User: The target is a transcriptional regulator of the ArsR family, from Bacillales.

Target sequence: MENFECRNTEVVLEKFQVVTPIFQALGDENRQQIIMLLLESKQMNVTQITDKMEISRPAVSHHLKILRQAELIVSDRHGKEIFYSIIAGEFLKQVKDLLQAIESNY

Starting nanobody, numbered sequentially: QVQLQESGGGLVQAGGSLRLSCKASGITSRIIEMTWYRQAPGKERELVALIFRSGNTYTVDSVKGRFTISRDNVQNTVYLEMNNLKPEDTAVYYCNADLEGEDDDYWGQGTQVTVSS

Predicted starting complex, target first:
């Protein structure tokens, strides 16, 4: 602890609030499984994902929409097929910002 | 319902630049992301870049550093700024919008980009 400017725990709270919706999207076991599948494969369509899960195709599609709305995956429409893949750049930056804010108030 | 209108395409020499526009009208407040796709002759349509409601963007590796997607919320217009164009960028470019609470997405009619060597 080096600087005696007032440590602003409200900055830490703000960083928590930024990442909270993303962690809420990832706080479901089925969505976690989908993320794991996409980490192992460069991209997958709904059929490929559904074949490796124990939930229905409509349930997979529902979870994929939630992950897209959380900006954790992208959809890529190739003709009649839609392929999904992970994007983590902005999420990783937001988590890093939170960790840095916590460390600065440590 | 959302309607999309692309513009800004044309013929350009290799190394040149173009700025595509996609103006959205209708119930634009429900758009969760807008995407540029392109389709070259004889090839499947492919993703180029997208912008989320938050303003965060994603650009595919093949055009990263050359193409930039941006948005003007006042005009409800998304732009694709294309720099250092190459002949392989020749394609019809399509704008796409995906809406919260809807299964189907919306497409523009496309704008032709031709890059001559």

All structures and outcomes here come from computation, not from experiment.

The first mutant is E33→V. The binder's E33, in CDR1, forms a salt bridge with target R68. What happens?

Model: The mutation is predicted to be tolerated. Valine only grazes R68, so the salt bridge seems dispensable here, perhaps because the binder's D98 pairs with the same arginine. The starting design remains the running best.

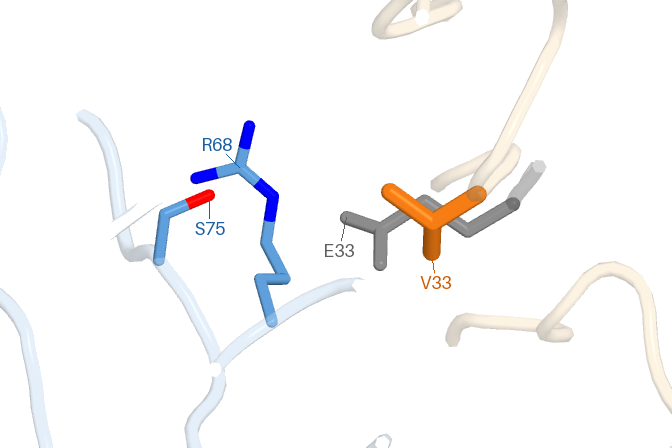
E33→V beside target R68 and S75, with the old side chain gray, the new one orange and target residues blue. In every panel, a dashed line is a polar contact in that particular model; the text counts only contacts that most of the models share.

User: What about S54→G? This CDR2 serine hydrogen-bonds to target E71.

Model: Predicted affinity is lower, and S54 stays. The mutant cannot be placed reliably on the target. Glycine removes the hydroxyl and may loosen the loop, either of which could weaken the hold on E71.

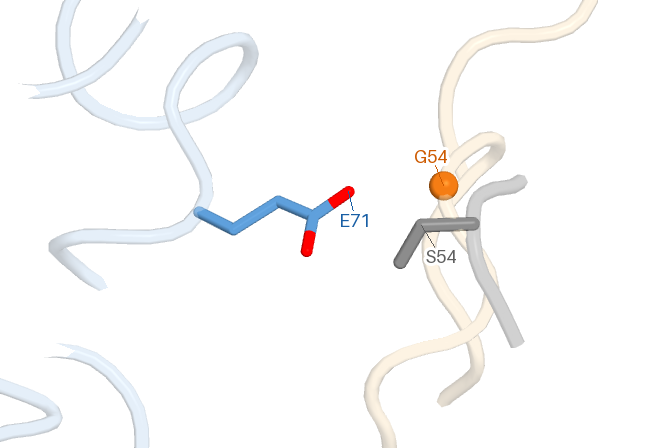
S54→G shown with target E71.

User: And I32→V, at a CDR1 residue that only brushes target Q69?

Model: Predicted binding is essentially unchanged, as is the running best. Valine brushes Q69 too, so the missing carbon probably contributes little in this design.

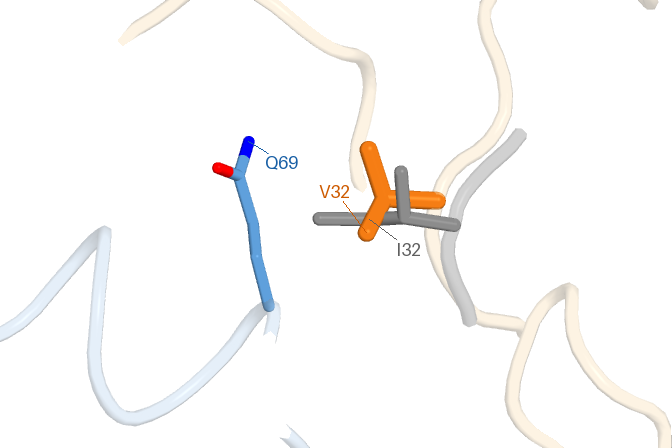
I32→V shown with target Q69.

User: N56 in CDR2 hydrogen-bonds to target E71 and rests against E90. How does N56→Y fare?

Model: It is predicted to impair binding and is dropped. Tyrosine lies against target I87 and E90 but loses the bond to E71. The extra packing apparently cannot replace a short amide donating a hydrogen bond to that carboxylate.

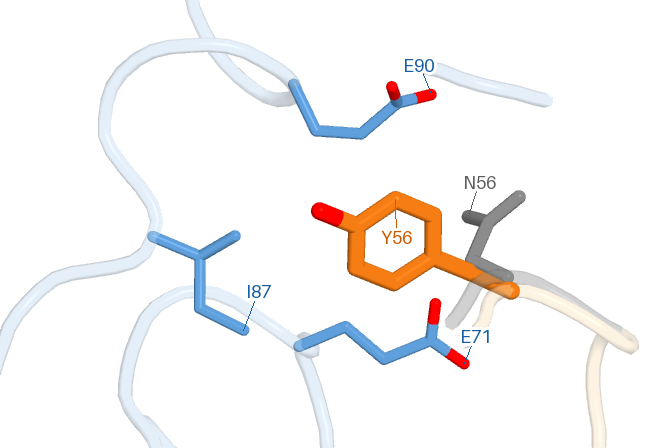
N56→Y among target E71, I87 and E90.

User: Next is D98→G, in CDR3, where the aspartate has a salt bridge with target R68.

Model: This is predicted to be advantageous and becomes the running best. Glycine hardly reaches R68, but contacts appear elsewhere. The binder's Y37 hydrogen-bonds to the backbone of target S75, its S54 backbone bonds to E71, and its D103 pairs with K65. Removing one acid from an acid-rich loop may ease repulsion and let the binder settle more closely.

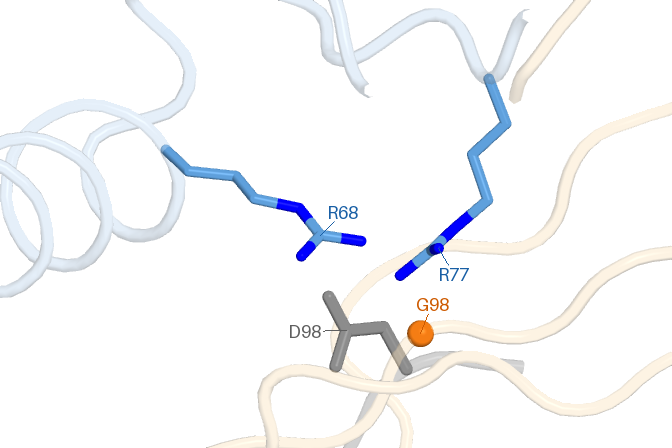
D98→G shown with target R68 and R77.

User: What does E33→V/S54→Y do on that background? E33 now pairs with target R68 and hydrogen-bonds to S75, while S54 bonds to E71 through side chain and backbone.

Model: Predicted affinity falls sharply, so neither is kept. V33 scarcely meets R68, and Y54 lies against E71, retaining only the backbone bond. The binder's F52 gains packing with target V74 and its N56 a bond to Q94, but Y37 releases S75. Either mutation could be responsible, since valine's earlier tolerance came with D98 still present.

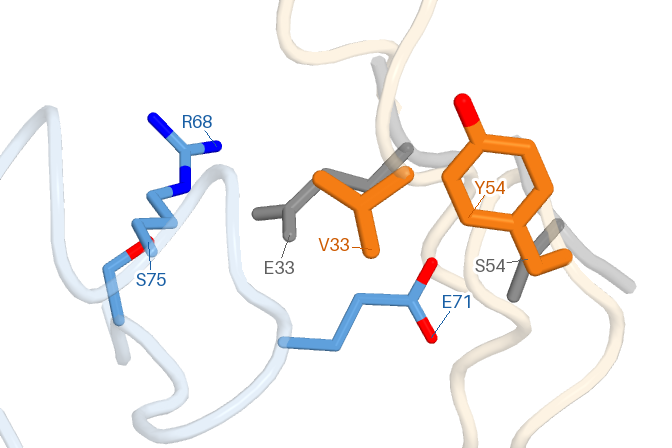
E33→V/S54→Y with target R68, E71 and S75.

User: How about L50→F/D103→E? L50 in CDR2 sits against target V74. D103 in CDR3 pairs with K65 and bonds through its backbone to R77.

Model: The pair is predicted to be very damaging and is discarded. No dependable binding arrangement emerges. The ring might crowd V74, or the longer acid might disturb CDR3, but the two effects cannot be separated.

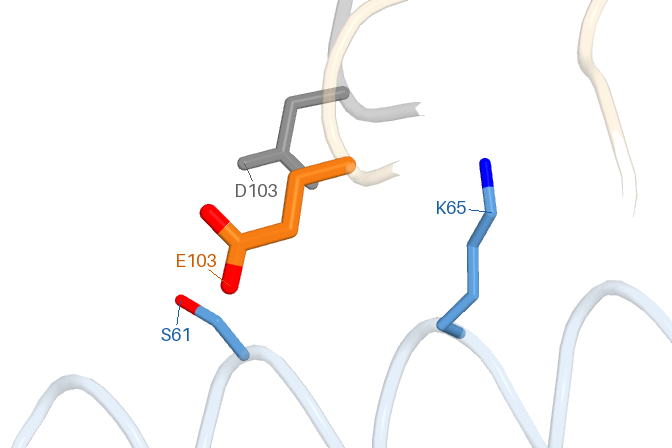
D103→E shown with target S61 and K65.

User: And E33→Q alone, at the glutamate that engages target R68 and S75?

Model: It is predicted to weaken binding, so E33 stays. Glutamine hydrogen-bonds to R68 but loses the salt bridge and the bond to S75. As the two side chains are similar in shape, the charge probably matters now that D98 is gone.

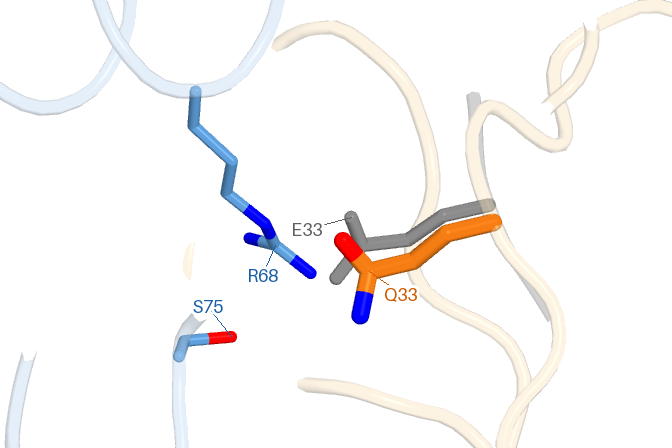
E33→Q beside target R68 and S75.

User: Consider Y58→M/E100→Y. Y58 in CDR2 lies against target I87, and E100 in CDR3 against Q69.

Model: Predicted affinity is lower, and the running best stands. Y100 still meets Q69, while M58 leaves I87 and only skims target V74. Poorer coverage of this hydrophobic patch is a plausible cause, though Y100 may contribute.

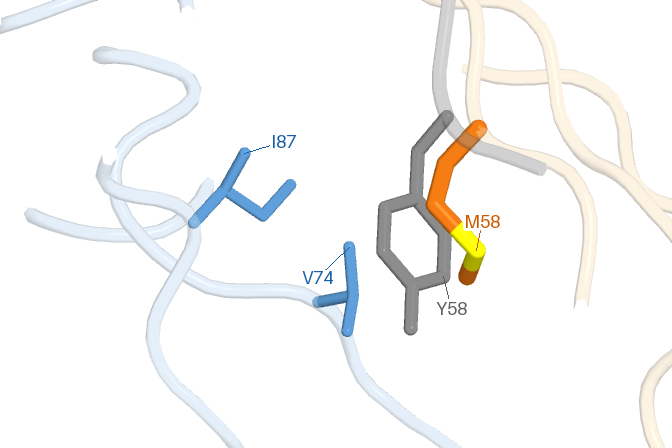
Y58→M shown with target V74 and I87.

User: What about G98→Y/D104→Y in CDR3? G98 makes only glancing contact with target R68, and D104 with R77.

Model: Together they are predicted to be tolerated, with no gain to carry forward. Y98 packs against R68, and Y104 finds no lasting partner. Position 98 evidently has room for a ring, suggesting that the earlier benefit came from losing aspartate more than from glycine's small size.

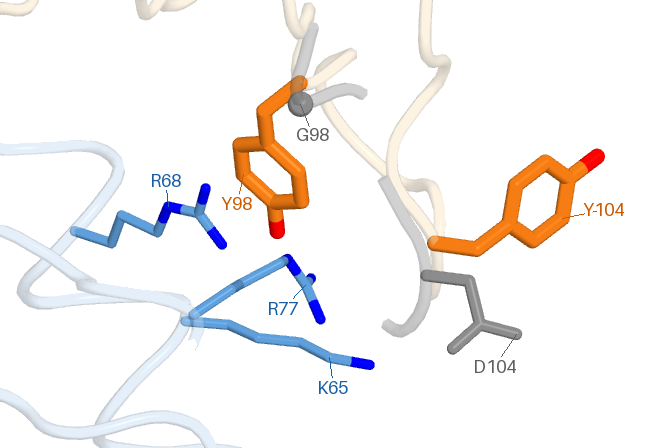
G98→Y/D104→Y with target K65, R68 and R77.

User: E102 in CDR3 has no consistent target contact in the running best. What does E102→Y do?

Model: It is predicted to improve binding, and the mutant becomes the running best. Tyrosine nestles against target V46, I82 and Y84, and the backbone of the binder's L99 bonds to R68. Salt bridges from the binder's D103 to K65 and D105 to R68 disappear. Covering a hydrophobic surface with a previously idle position seems to outweigh those losses.

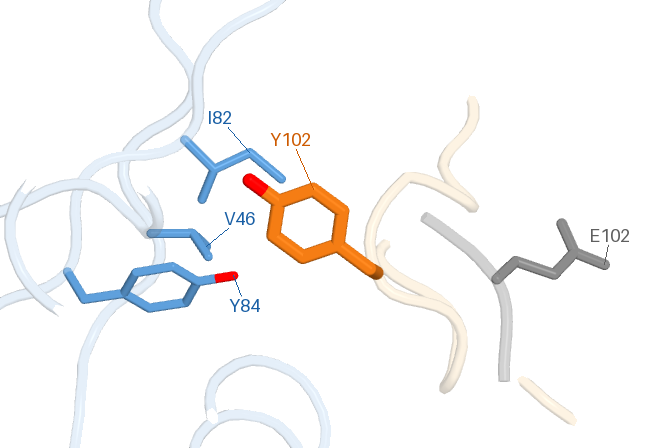
E102→Y near target V46, I82 and Y84, with the previous binder overlaid on the new pose.

User: Then Y58→K? The tyrosine currently rests on target V74.

Model: Predicted affinity is much lower, so Y58 stays. Lysine leaves V74 and barely reaches I87. The binder's I32, L99 and Y102 pick up contacts with target K65, while L99 loses its bond to R68 and D105 its salt bridge with R77. A flexible, charged side chain likely suits the hydrophobic patch poorly, letting the interface shift.

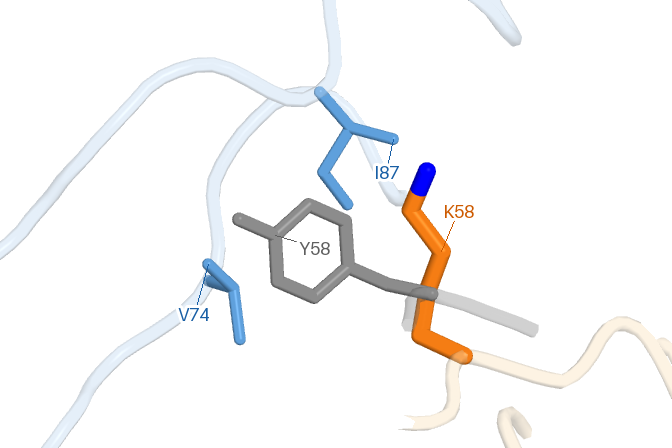
Y58→K shown with target V74 and I87.

User: And Y58→R/L99→R? Y58 covers target V74, and L99 in CDR3 bonds through its backbone to R68.

Model: This mutant is predicted to impair binding severely and is set aside. Its position on the target is uncertain. One arginine may be mismatched with V74 and the other repelled by R68, but neither is tested alone.

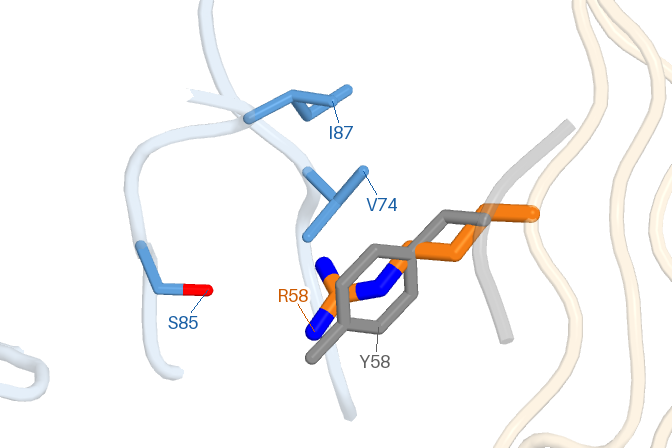
Y58→R shown with target V74, S85 and I87.

User: How does E100→D/Y102→N fare? E100's backbone bonds to target R68, and Y102 lies against V46, I82 and Y84.

Model: Predicted affinity is higher, making this the running best. D100 keeps the backbone bond. N102 trades the hydrophobic contacts for hydrogen bonds to target R68 and the S61 backbone, packs against K65, and bonds through its own backbone to R77. The binder's E33 also gains a salt bridge with R77. This polar network may anchor CDR3 better, although the credit belongs to the pair.

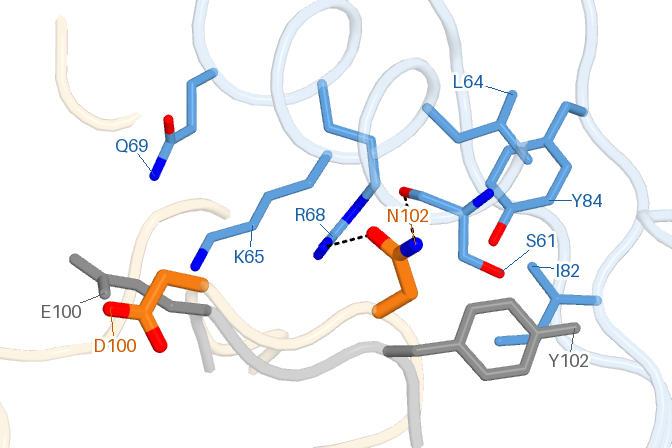
E100→D/Y102→N amid target S61, L64, K65, R68, Q69, I82 and Y84.

User: What about N96→W? This residue at the base of CDR3 lightly touches target R77.

Model: It is predicted to be strongly damaging and is not kept. Tryptophan packs against R77, but the binder's E33 loses its salt bridge to that arginine, D100 its bond to R68, and N102 its contact with K65. The bulky ring probably displaces the surrounding network.

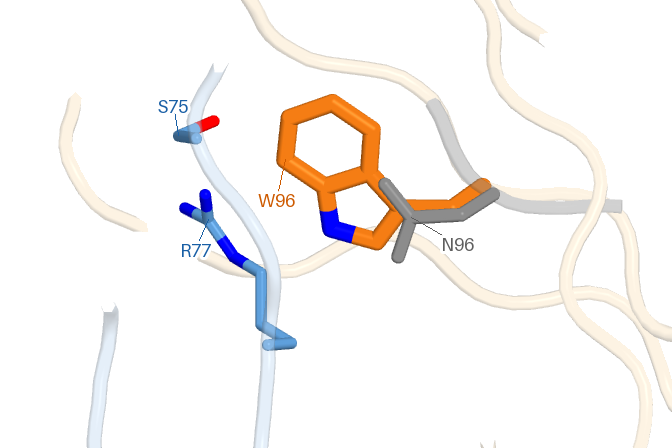
N96→W beside target S75 and R77.

User: Next is I32→S/D100→N. I32 now packs against target R68 and Q69, and D100's backbone bonds to R68.

Model: A large drop in affinity is predicted, so both are left behind. S32 hydrogen-bonds to R68, while N100 loses that bond and only grazes Q69. The binder's D103 gains contacts with target R77 and I82, but E33 loses its salt bridge with R77, and Y37 its S75 bond and R77 packing. Lost hydrophobic bulk, lost charge or both could explain the rearrangement.

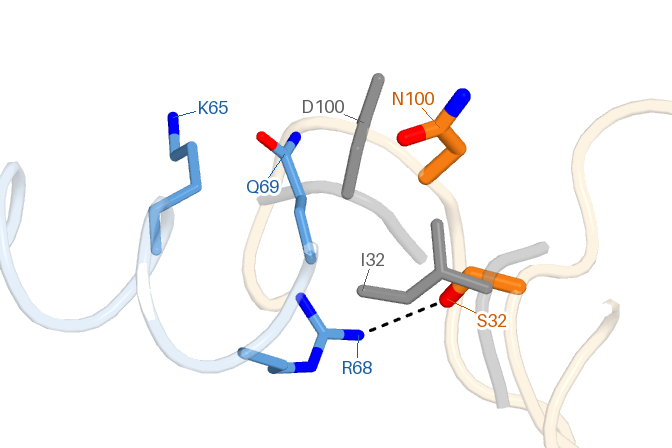
I32→S/D100→N with target K65, R68 and Q69.

User: And Y58→F/L99→F, where Y58 rests on target V74 and L99's backbone bonds to R68?

Model: Predicted binding is far weaker, and the running best is unchanged. F58 covers V74 and I87, and F99 keeps the backbone bond, so the local contacts do not explain the result. Elsewhere, the binder's I32 leaves target Q69, Y37 releases S75, and E33 swaps its R77 salt bridge for a hydrogen bond to S75. Either the missing hydroxyl or the larger residue at 99 might be responsible.

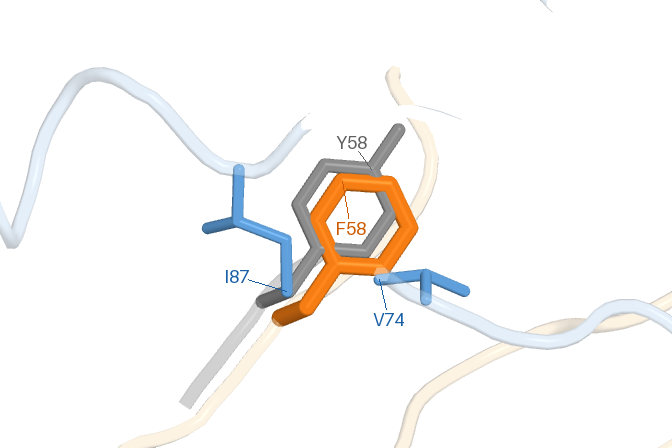
Y58→F shown with target V74 and I87.

User: Which design is best overall, and what does this target want?

Model: The best carries D98→G/E100→D/E102→N relative to the start. Its predicted affinity is far higher, and its interface is modelled with confidence.

Final sequence: QVQLQESGGGLVQAGGSLRLSCKASGITSRIIEMTWYRQAPGKERELVALIFRSGNTYTVDSVKGRFTISRDNVQNTVYLEMNNLKPEDTAVYYCNAGLDGNDDDYWGQGTQVTVSS

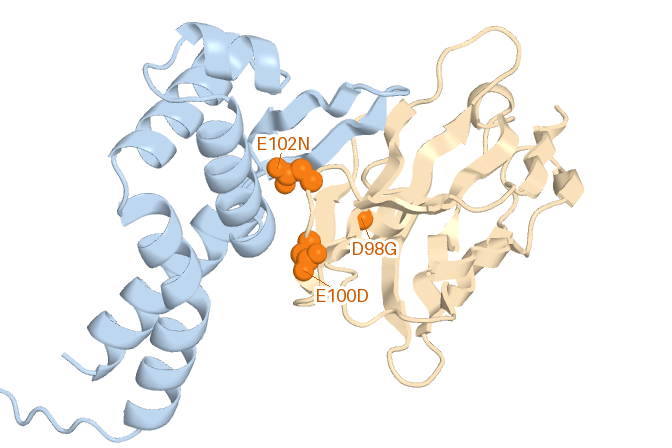
The final complex, with the target pale blue, the binder pale orange and side chains that differ from the start as orange spheres.

The predictions favor well-placed partners for target R68 and R77 over sheer negative charge. Binder E33 pairs with both, D105 pairs with R77, and the backbones of L99 and D100 bond to R68, against which I32 packs. Position 98 does better without aspartate. At 102, tyrosine is preferred to glutamate, and asparagine combined with D100 does better still.

Along the target's strand, framework Y37 bonds to the S75 and R77 backbone, and L47 rests on D76. In CDR2, the predictions favor hydrophobic cover for target V74 and I87, supplied by L50, F52 and Y58, and short hydrogen-bond donors at 54 and 56 facing E71.

They disfavor glycine at 54, tyrosine at 56, tryptophan at 96 and neutralizing E33 once D98 is gone. Y58 is best retained, since every mutant replacing it has lower predicted affinity, although only lysine is tested alone.